# Shaping a minibinder against a Haloarcula copper-binding protein

The target, a four-helix bundle copper-binding protein from Haloarcula mannanilytica: MHRLSGAGCETALPIADGQPSHASYSLVGEQAVADTAMSQPLTDASHLSERERECLELCRRAVEVCEWCADECAGLDGMTECVRHCRDVTDIASLHCKLLARGSEHREAMAGLCATVCRECAEECRQHDHDHCRTCAEVLSECAEACESMVK

The starting minibinder: QAADAADAAGADLSGLSVEEQLRVYRRILRAIYRRYKGRGSPDFYRSFDQAFDVLDRLIRRRERNQ

Structure prediction before any mutation:
Amino acid sequence: MHRLSGAGCETALPIADGQPSHASYSLVGEQAVADTAMSQPLTDASHLSERERECLELCRRAVEVCEWCADECAGLDGMTECVRHCRDVTDIASLHCKLLARGSEHREAMAGLCATVCRECAEECRQHDHDHCRTCAEVLSECAEACESMVK
Amino acid sequence: QAADAADAAGADLSGLSVEEQLRVYRRILRAIYRRYKGRGSPDFYRSFDQAFDVLDRLIRRRERNQ
């Protein structure tokens, strides 16, 4: 499936500057400040409850950890399924984050799907004796719990 | 509505196999897509395409293991 990002654009990713520039500056220069800025400006998070903001944060972490875990797995034999599950989490959690940010009335259903994919990936990661797999499984279990709490 | 709460939970849909849960989520995702059609950037629609591909792949994997 083709992604049009990076294709035909003058730069590799023309939306790279689409993120809040001042938050990006803070993140690069001052990590503590970047953490604060990223936790506050959730597209004017007044439409998200505290639980939903926590779920959004954990789903972003799930995307990050799964990208890292998949990259670590790519150089190892026998890890194809782990890579595939990590990519599935990345795809589903990214959509979930977008729907949360938009205040979608369907965010509870997406949370259910996200929790399912996260738990399946965590179970796959637990079958492998690598530190990155263990870390990924722990993060994904926390993300799944946050997503499940949104359904209740 | 109460019957669908288990589907939305995603953690342990009572009485449904994982394969059945995935089919429910695919149906729900189609409904979500319909609601947002015409309201998103190309990146937003790409996210839906990726999610559908994930669901289709997971469902086919379950069908093979039967």

The target's site is mostly helical, with acidic E81, D88, D91 and E120, basic K98 and R102, hydrophobic I92, L95, L99, M110, L113 and V117, and a loop at S104–H106. Residues numbered above 80 are the target's; the rest are the binder's.

Every structure and binding verdict here comes from computation, not experiment. Each mutant is made from the incumbent, the best design so far, and its replacements are kept only if it does better.

## Helix 3 and the loop before it

What does L55K do in helix 3?

Prediction: The modelled interface deteriorates sharply, with no reliable pose. L55 rests against the target's L113, and a charged lysine probably suits that greasy spot poorly.

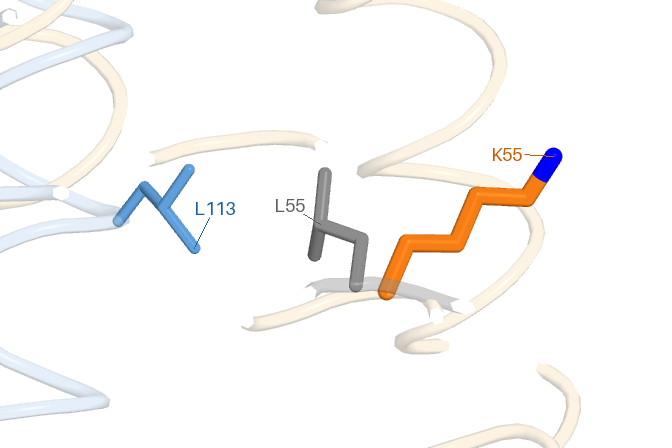
L55K overlaid on the incumbent's pose, with the old side chain gray, the new one orange and target L113 blue. These views use one predicted model apiece and draw its polar contacts as dashes; some don't hold up in repeat predictions, and the text doesn't count them.

How does R39Y, in the loop, fare?

Prediction: Binding is essentially unchanged. R39 only grazes the target's R102 and tyrosine finds no lasting partner, so this side chain seems to contribute little.

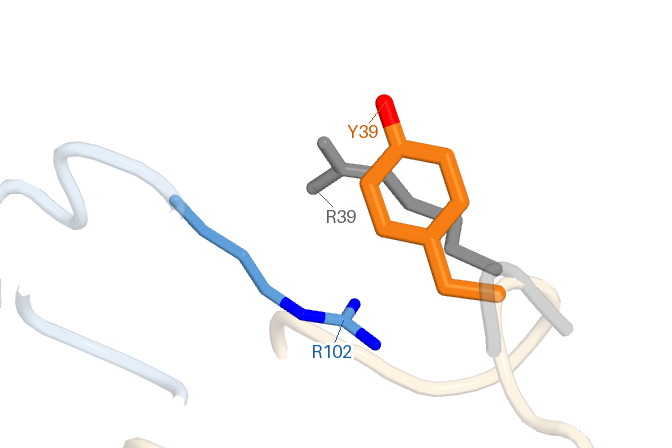
R39Y beside target R102.

## The acidic patch around D88

What about A11R in a loop, with V54L and R57Q in helix 3?

Prediction: This mutant is far less likely to bind, and the model cannot place it confidently. In the incumbent, A11 has no steady contact, V54 packs against D88, D91 and I92, and R57 forms a salt bridge with D88. Crowding or the lost charge could be responsible, but the replacements are not separated here.

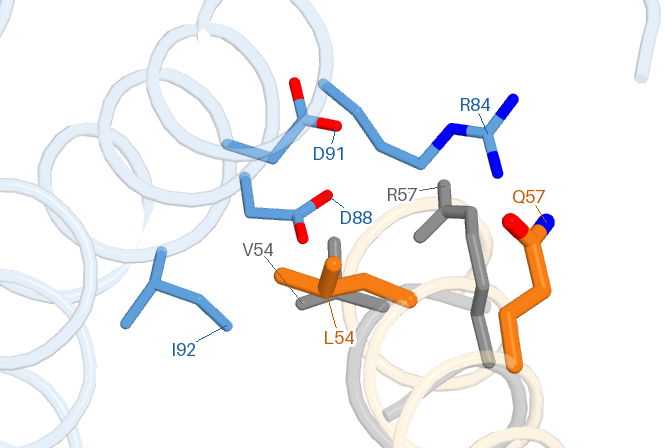
V54L and R57Q overlaid on the incumbent's pose, with target R84, D88, D91 and I92.

What happens with R57E alone?

Prediction: Binding weakens greatly, and the pose becomes uncertain. R57 lies near the target's like-charged R84, yet its pairing with D88 appears to matter more. Glutamate would turn that attraction into repulsion.

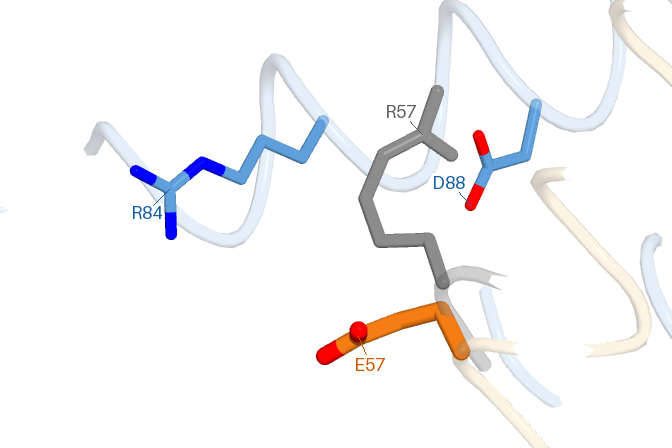
R57E with target R84 and D88.

And L58M, one residue along?

Prediction: The modelled interface improves. L58 only brushes D88, V117 and E120, whereas flexible methionine settles against V117. That hydrophobic contact may outweigh the loss of binder R61's salt bridge to E81 and hydrogen bond to H85. This mutant becomes the incumbent.

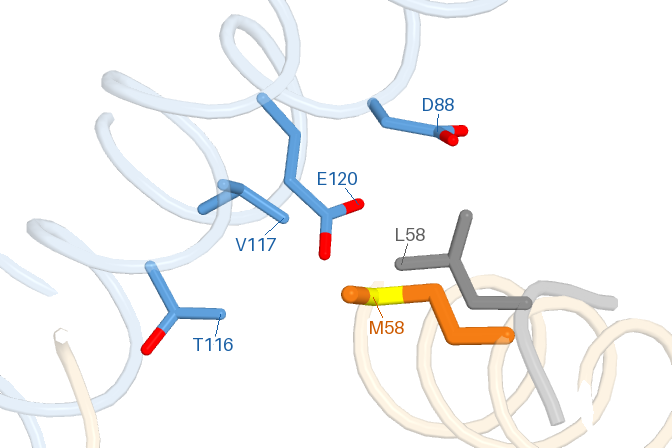
L58M among target D88, T116, V117 and E120.

How does Q50E play out in helix 3?

Prediction: It diminishes binding drastically, leaving no trustworthy pose. Q50 lies against the target's D91, so the likely problem is putting one negative charge beside another.

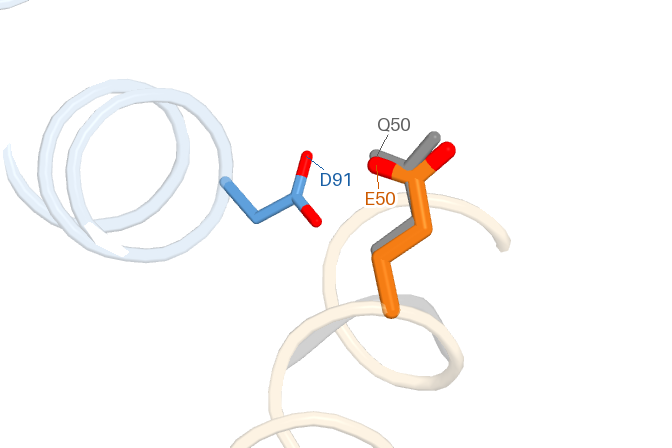
Q50E beside target D91.

What does V54A do?

Prediction: It strengthens binding. Alanine keeps valine's contacts with D88 and I92 but gives up D91. Meanwhile, binder A51 gains packing on I92 and L95, and Y36 hydrogen-bonds to S104. The smaller side chain may let helix 3 sit closer. V54A joins L58M in the incumbent.

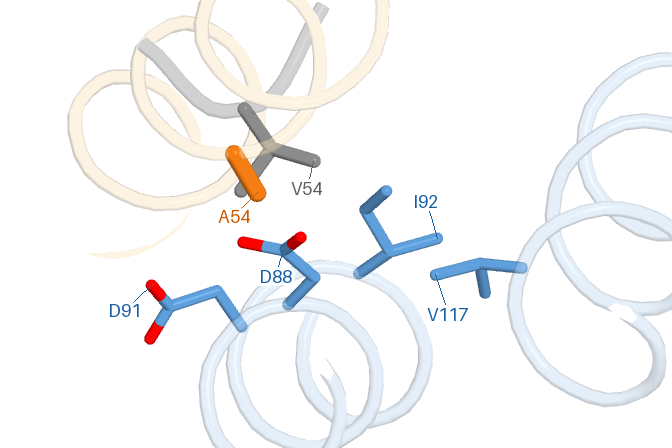
V54A with target D88, D91, I92 and V117.

## The N-terminal end and the L95 patch

What comes of combining D4E and A5V, near the N-terminus, with D56E in helix 3?

Prediction: The mutant is much less likely to bind. A5's faint touch on A109 disappears, and neither acidic position holds a steady contact before or after. The contacts do not explain so large a drop.

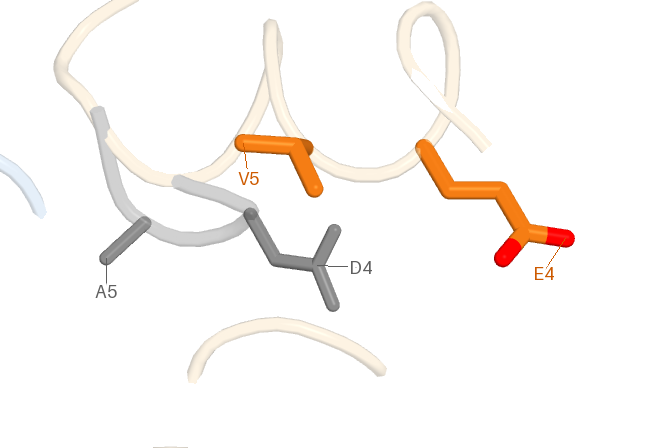
A5V and D4E, with the old binder overlaid on the new pose and no target residue close enough to draw.

How does helix 3 take S47I?

Prediction: The modelled interface deteriorates badly. Isoleucine keeps serine's packing on L95 and K98 and adds S94, but cannot hydrogen-bond to K98. Binder Y36 also loses hold of S104, suggesting that the branched bulk disturbs the fit nearby.

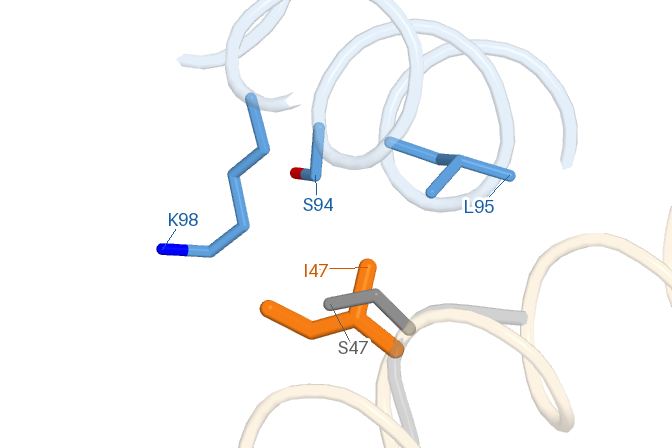
S47I with target S94, L95 and K98.

What about A9L, Y36L and F48G, one in each helix?

Prediction: Binding falls steeply. Position 9 loosens from A109, position 36 loses S104 and only skims L99, and position 48 nearly lets go of L95, although binder F44 now reaches it. Removing aromatic bulk is a plausible cause, but no single replacement can be blamed.

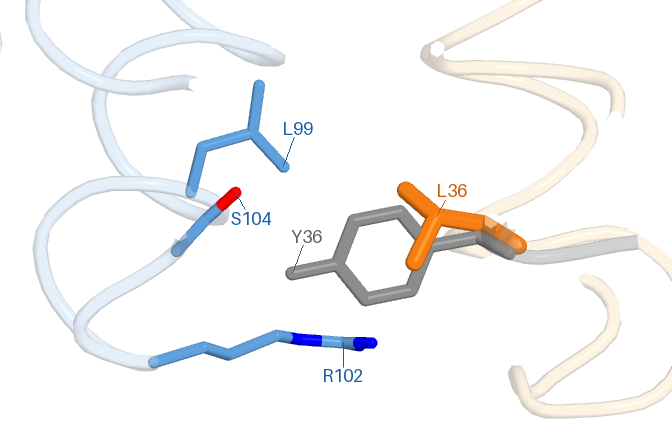
Y36L with target L99, R102 and S104.

What does Q1R do at the binder's tip?

Prediction: Binding stays about level. Neither glutamine nor arginine engages the target steadily.

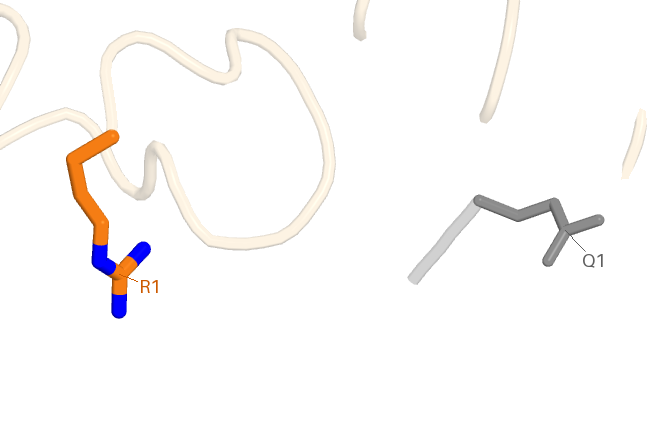
Q1R, with the old binder overlaid on the new pose and no target residue within drawing range.

## Around H106 and K98

How do I32L in helix 2 and L55A and R62H in helix 3 fare together?

Prediction: They boost binding, and all enter the incumbent. L32 keeps H106 and M110 but leaves L99. A55 gives up L113 and just grazes I92, while H62 trades the E120 salt bridge for a hydrogen bond and packing.

Elsewhere, binder A9 and I28 gain H106 and Y25 gains M110, while Y36 leaves L99 and M58 leaves D88. The binder may be seating better against H106 and M110, though the credit cannot be divided. Position 55 evidently can do without a large hydrophobic side chain.

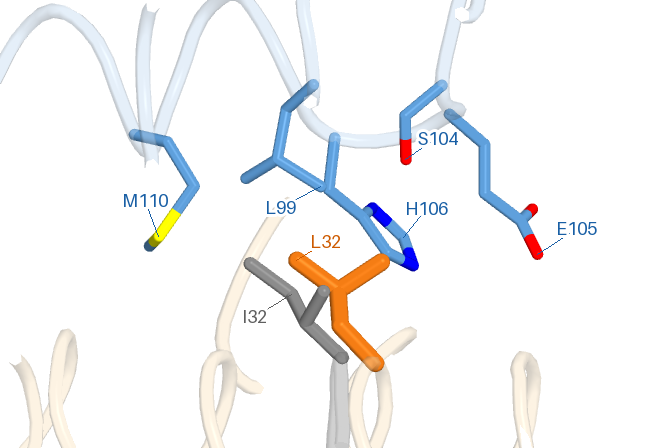
I32L with target L99, S104, E105, H106 and M110.

What happens with F44M in helix 3?

Prediction: The modelled interface deteriorates. Methionine touches K98, L99 and R102 just as phenylalanine does, but the newly gained contacts of A9, Y25 and I28 vanish. The rigid ring may help set the binder's angle in this design.

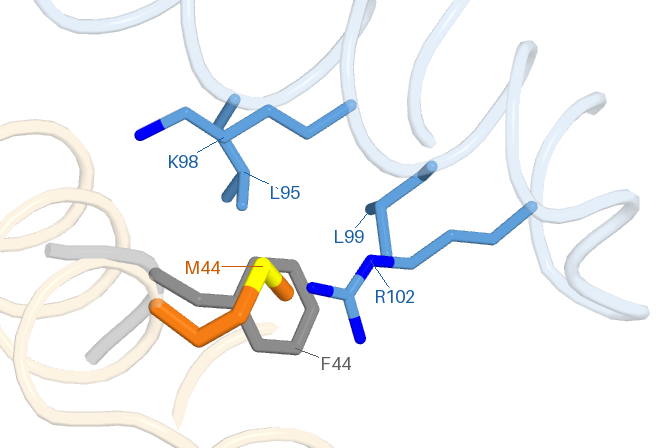
F44M among target L95, K98, L99 and R102.

What does A11R do by itself?

Prediction: It makes no real difference to binding. This loop position has no stable target contact either way, which hints that V54L or R57Q drove the earlier triple mutant's decline.

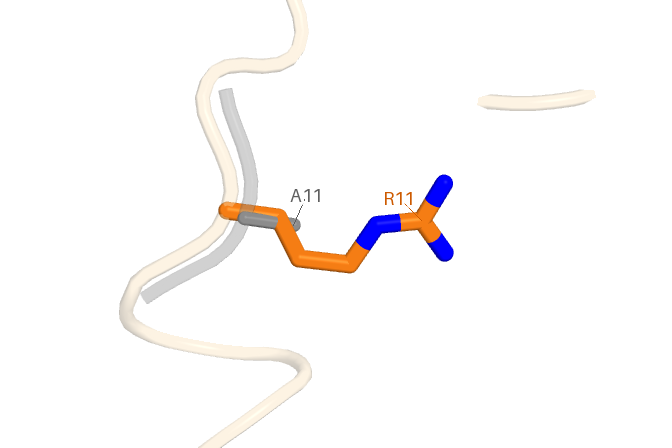
A11R, with the old binder overlaid on the new pose and no target residue near enough to show.

How about L32T, the loop replacement G40Q, and H62K?

Prediction: Together they weaken binding. Threonine keeps H106 but loses M110. Q40 hydrogen-bonds to R102, which glycine only brushed, and K62 forms a salt bridge with E120 in place of histidine's contacts. Binder I28, Y36 and M58 pick up packing, but the A9–H106, Y25–M110 and Y36–S104 links go. The new polar contacts may not repay the looser grip around M110.

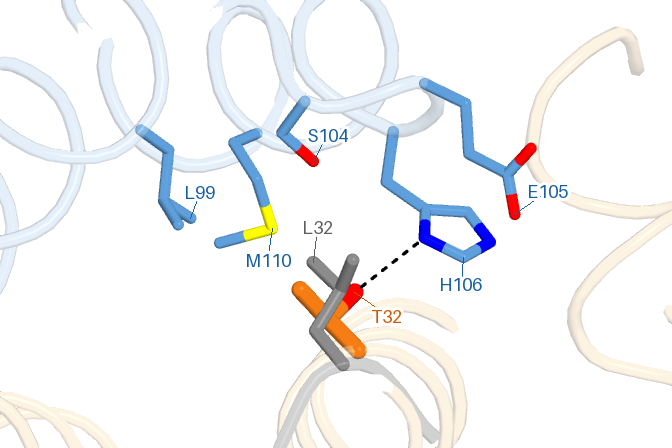
L32T with target L99, S104, E105, H106 and M110.

## Along the face of helix 3

What if F44M comes with S47A and F48T?

Prediction: Binding is roughly unchanged. Position 44 loses L99, A47 retains only packing on K98, and T48 scarcely reaches L95. Helices 1 and 2 also shed contacts with H106 and M110. These losses do not explain the even result, but neither phenylalanine nor the serine hydrogen bond appears indispensable.

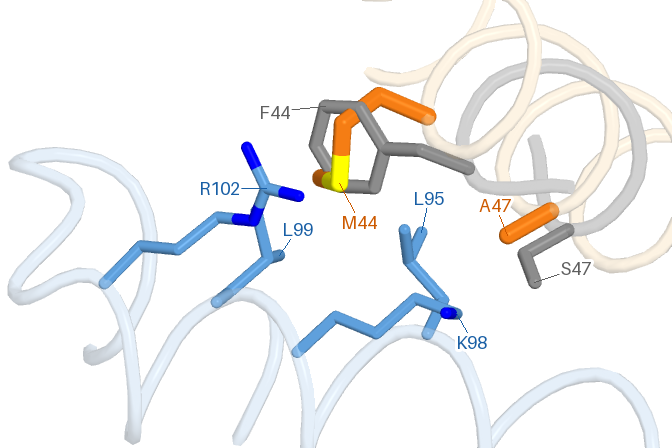
F44M and S47A with target L95, K98, L99 and R102.

How does Q50R fare?

Prediction: The modelled interface holds steady. Arginine packs on D91 as glutamine does, without forming a salt bridge. Given Q50E, avoiding negative charge here seems to matter more than adding positive charge.

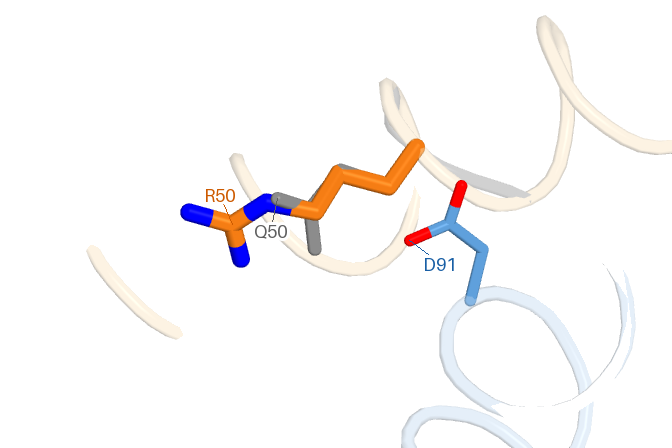
Q50R beside target D91.

What follows from I28L in helix 2, plus S47I and R57H?

Prediction: Binding is far less likely, and no dependable pose emerges. In the incumbent, I28 packs on H106 and M110, S47 hydrogen-bonds to K98, and R57 pairs with D88 and D91 despite the target's nearby R87. S47I is already costly alone, and mostly neutral histidine would be a poor partner for those acids.

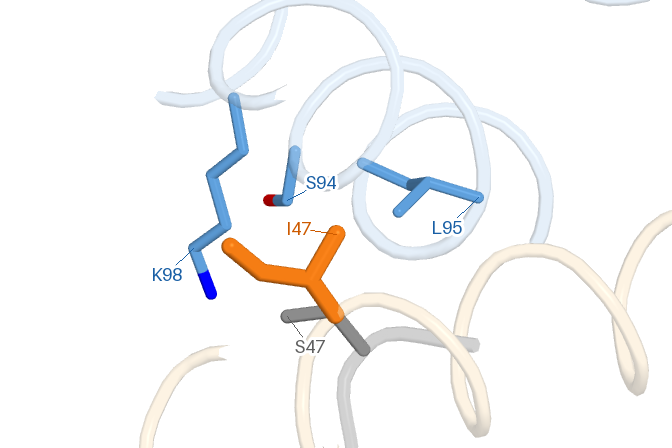
S47I overlaid on the incumbent's pose, with target S94, L95 and K98.

And D43Q, R57Y and M58W, all in helix 3?

Prediction: Binding diminishes severely, with the pose left in doubt. The mutant removes the charges that pair D43 with K98 and R57 with D88 and D91. It also puts bulky tryptophan where methionine fits against T116 and V117. Any of these could contribute.

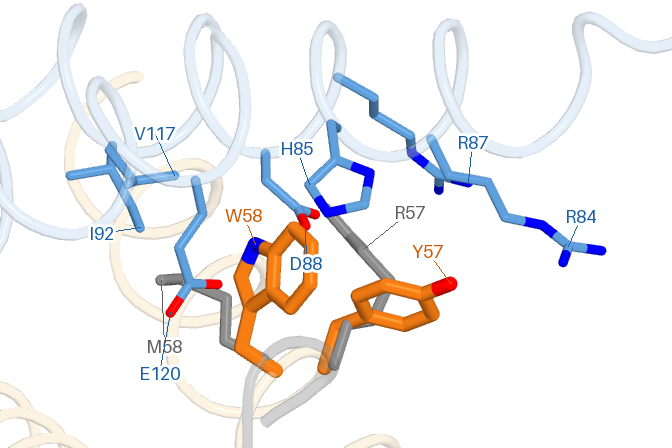
M58W and R57Y overlaid on the incumbent's pose, with target R84, H85, R87, D88, I92, V117 and E120.

## What this target wants

The best design carries I32L, V54A, L55A, L58M and R62H. It has a confidently modelled interface and is predicted to bind far better than the start.

Its sequence: QAADAADAAGADLSGLSVEEQLRVYRRILRALYRRYKGRGSPDFYRSFDQAFDAADRMIRRHERNQ

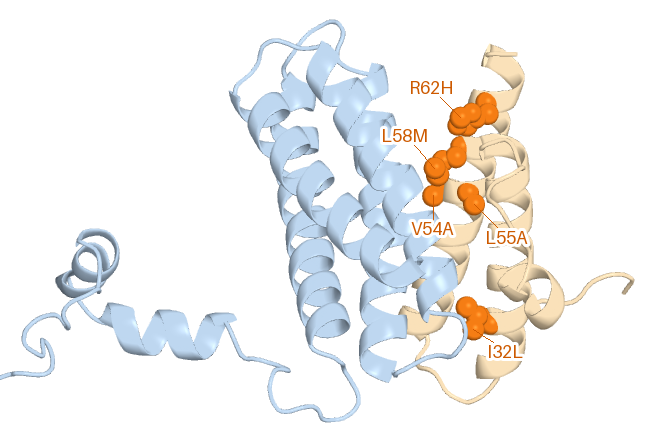
The final complex, with the target pale blue, the binder pale orange and side chains that differ from the start as orange spheres.

The predictions favor a hydrophobic face with polar partners at its edges. On helix 2, binder Y25, I28, L29 and L32 cover the target's H106–L113 stretch, while R35 pairs with E105 and Y36 hydrogen-bonds to S104. On helix 3, D43 pairs with K98, and F44 and F48 cover L99 and L95, although smaller residues pass in one combination.

Further along, the model prefers small side chains at 47 and 54, tolerates alanine at 55, and rewards methionine at 58 against V117. R61 and H62 meet E120. Arginine at 57, facing D88 and D91, looks worth keeping, since every mutant lacking it fares far worse, although only R57E tests this alone.

The predictions argue against acids at 50 or 57, lysine at 55 and isoleucine at 47, and show no gain from the single replacements at 1, 11 or 39.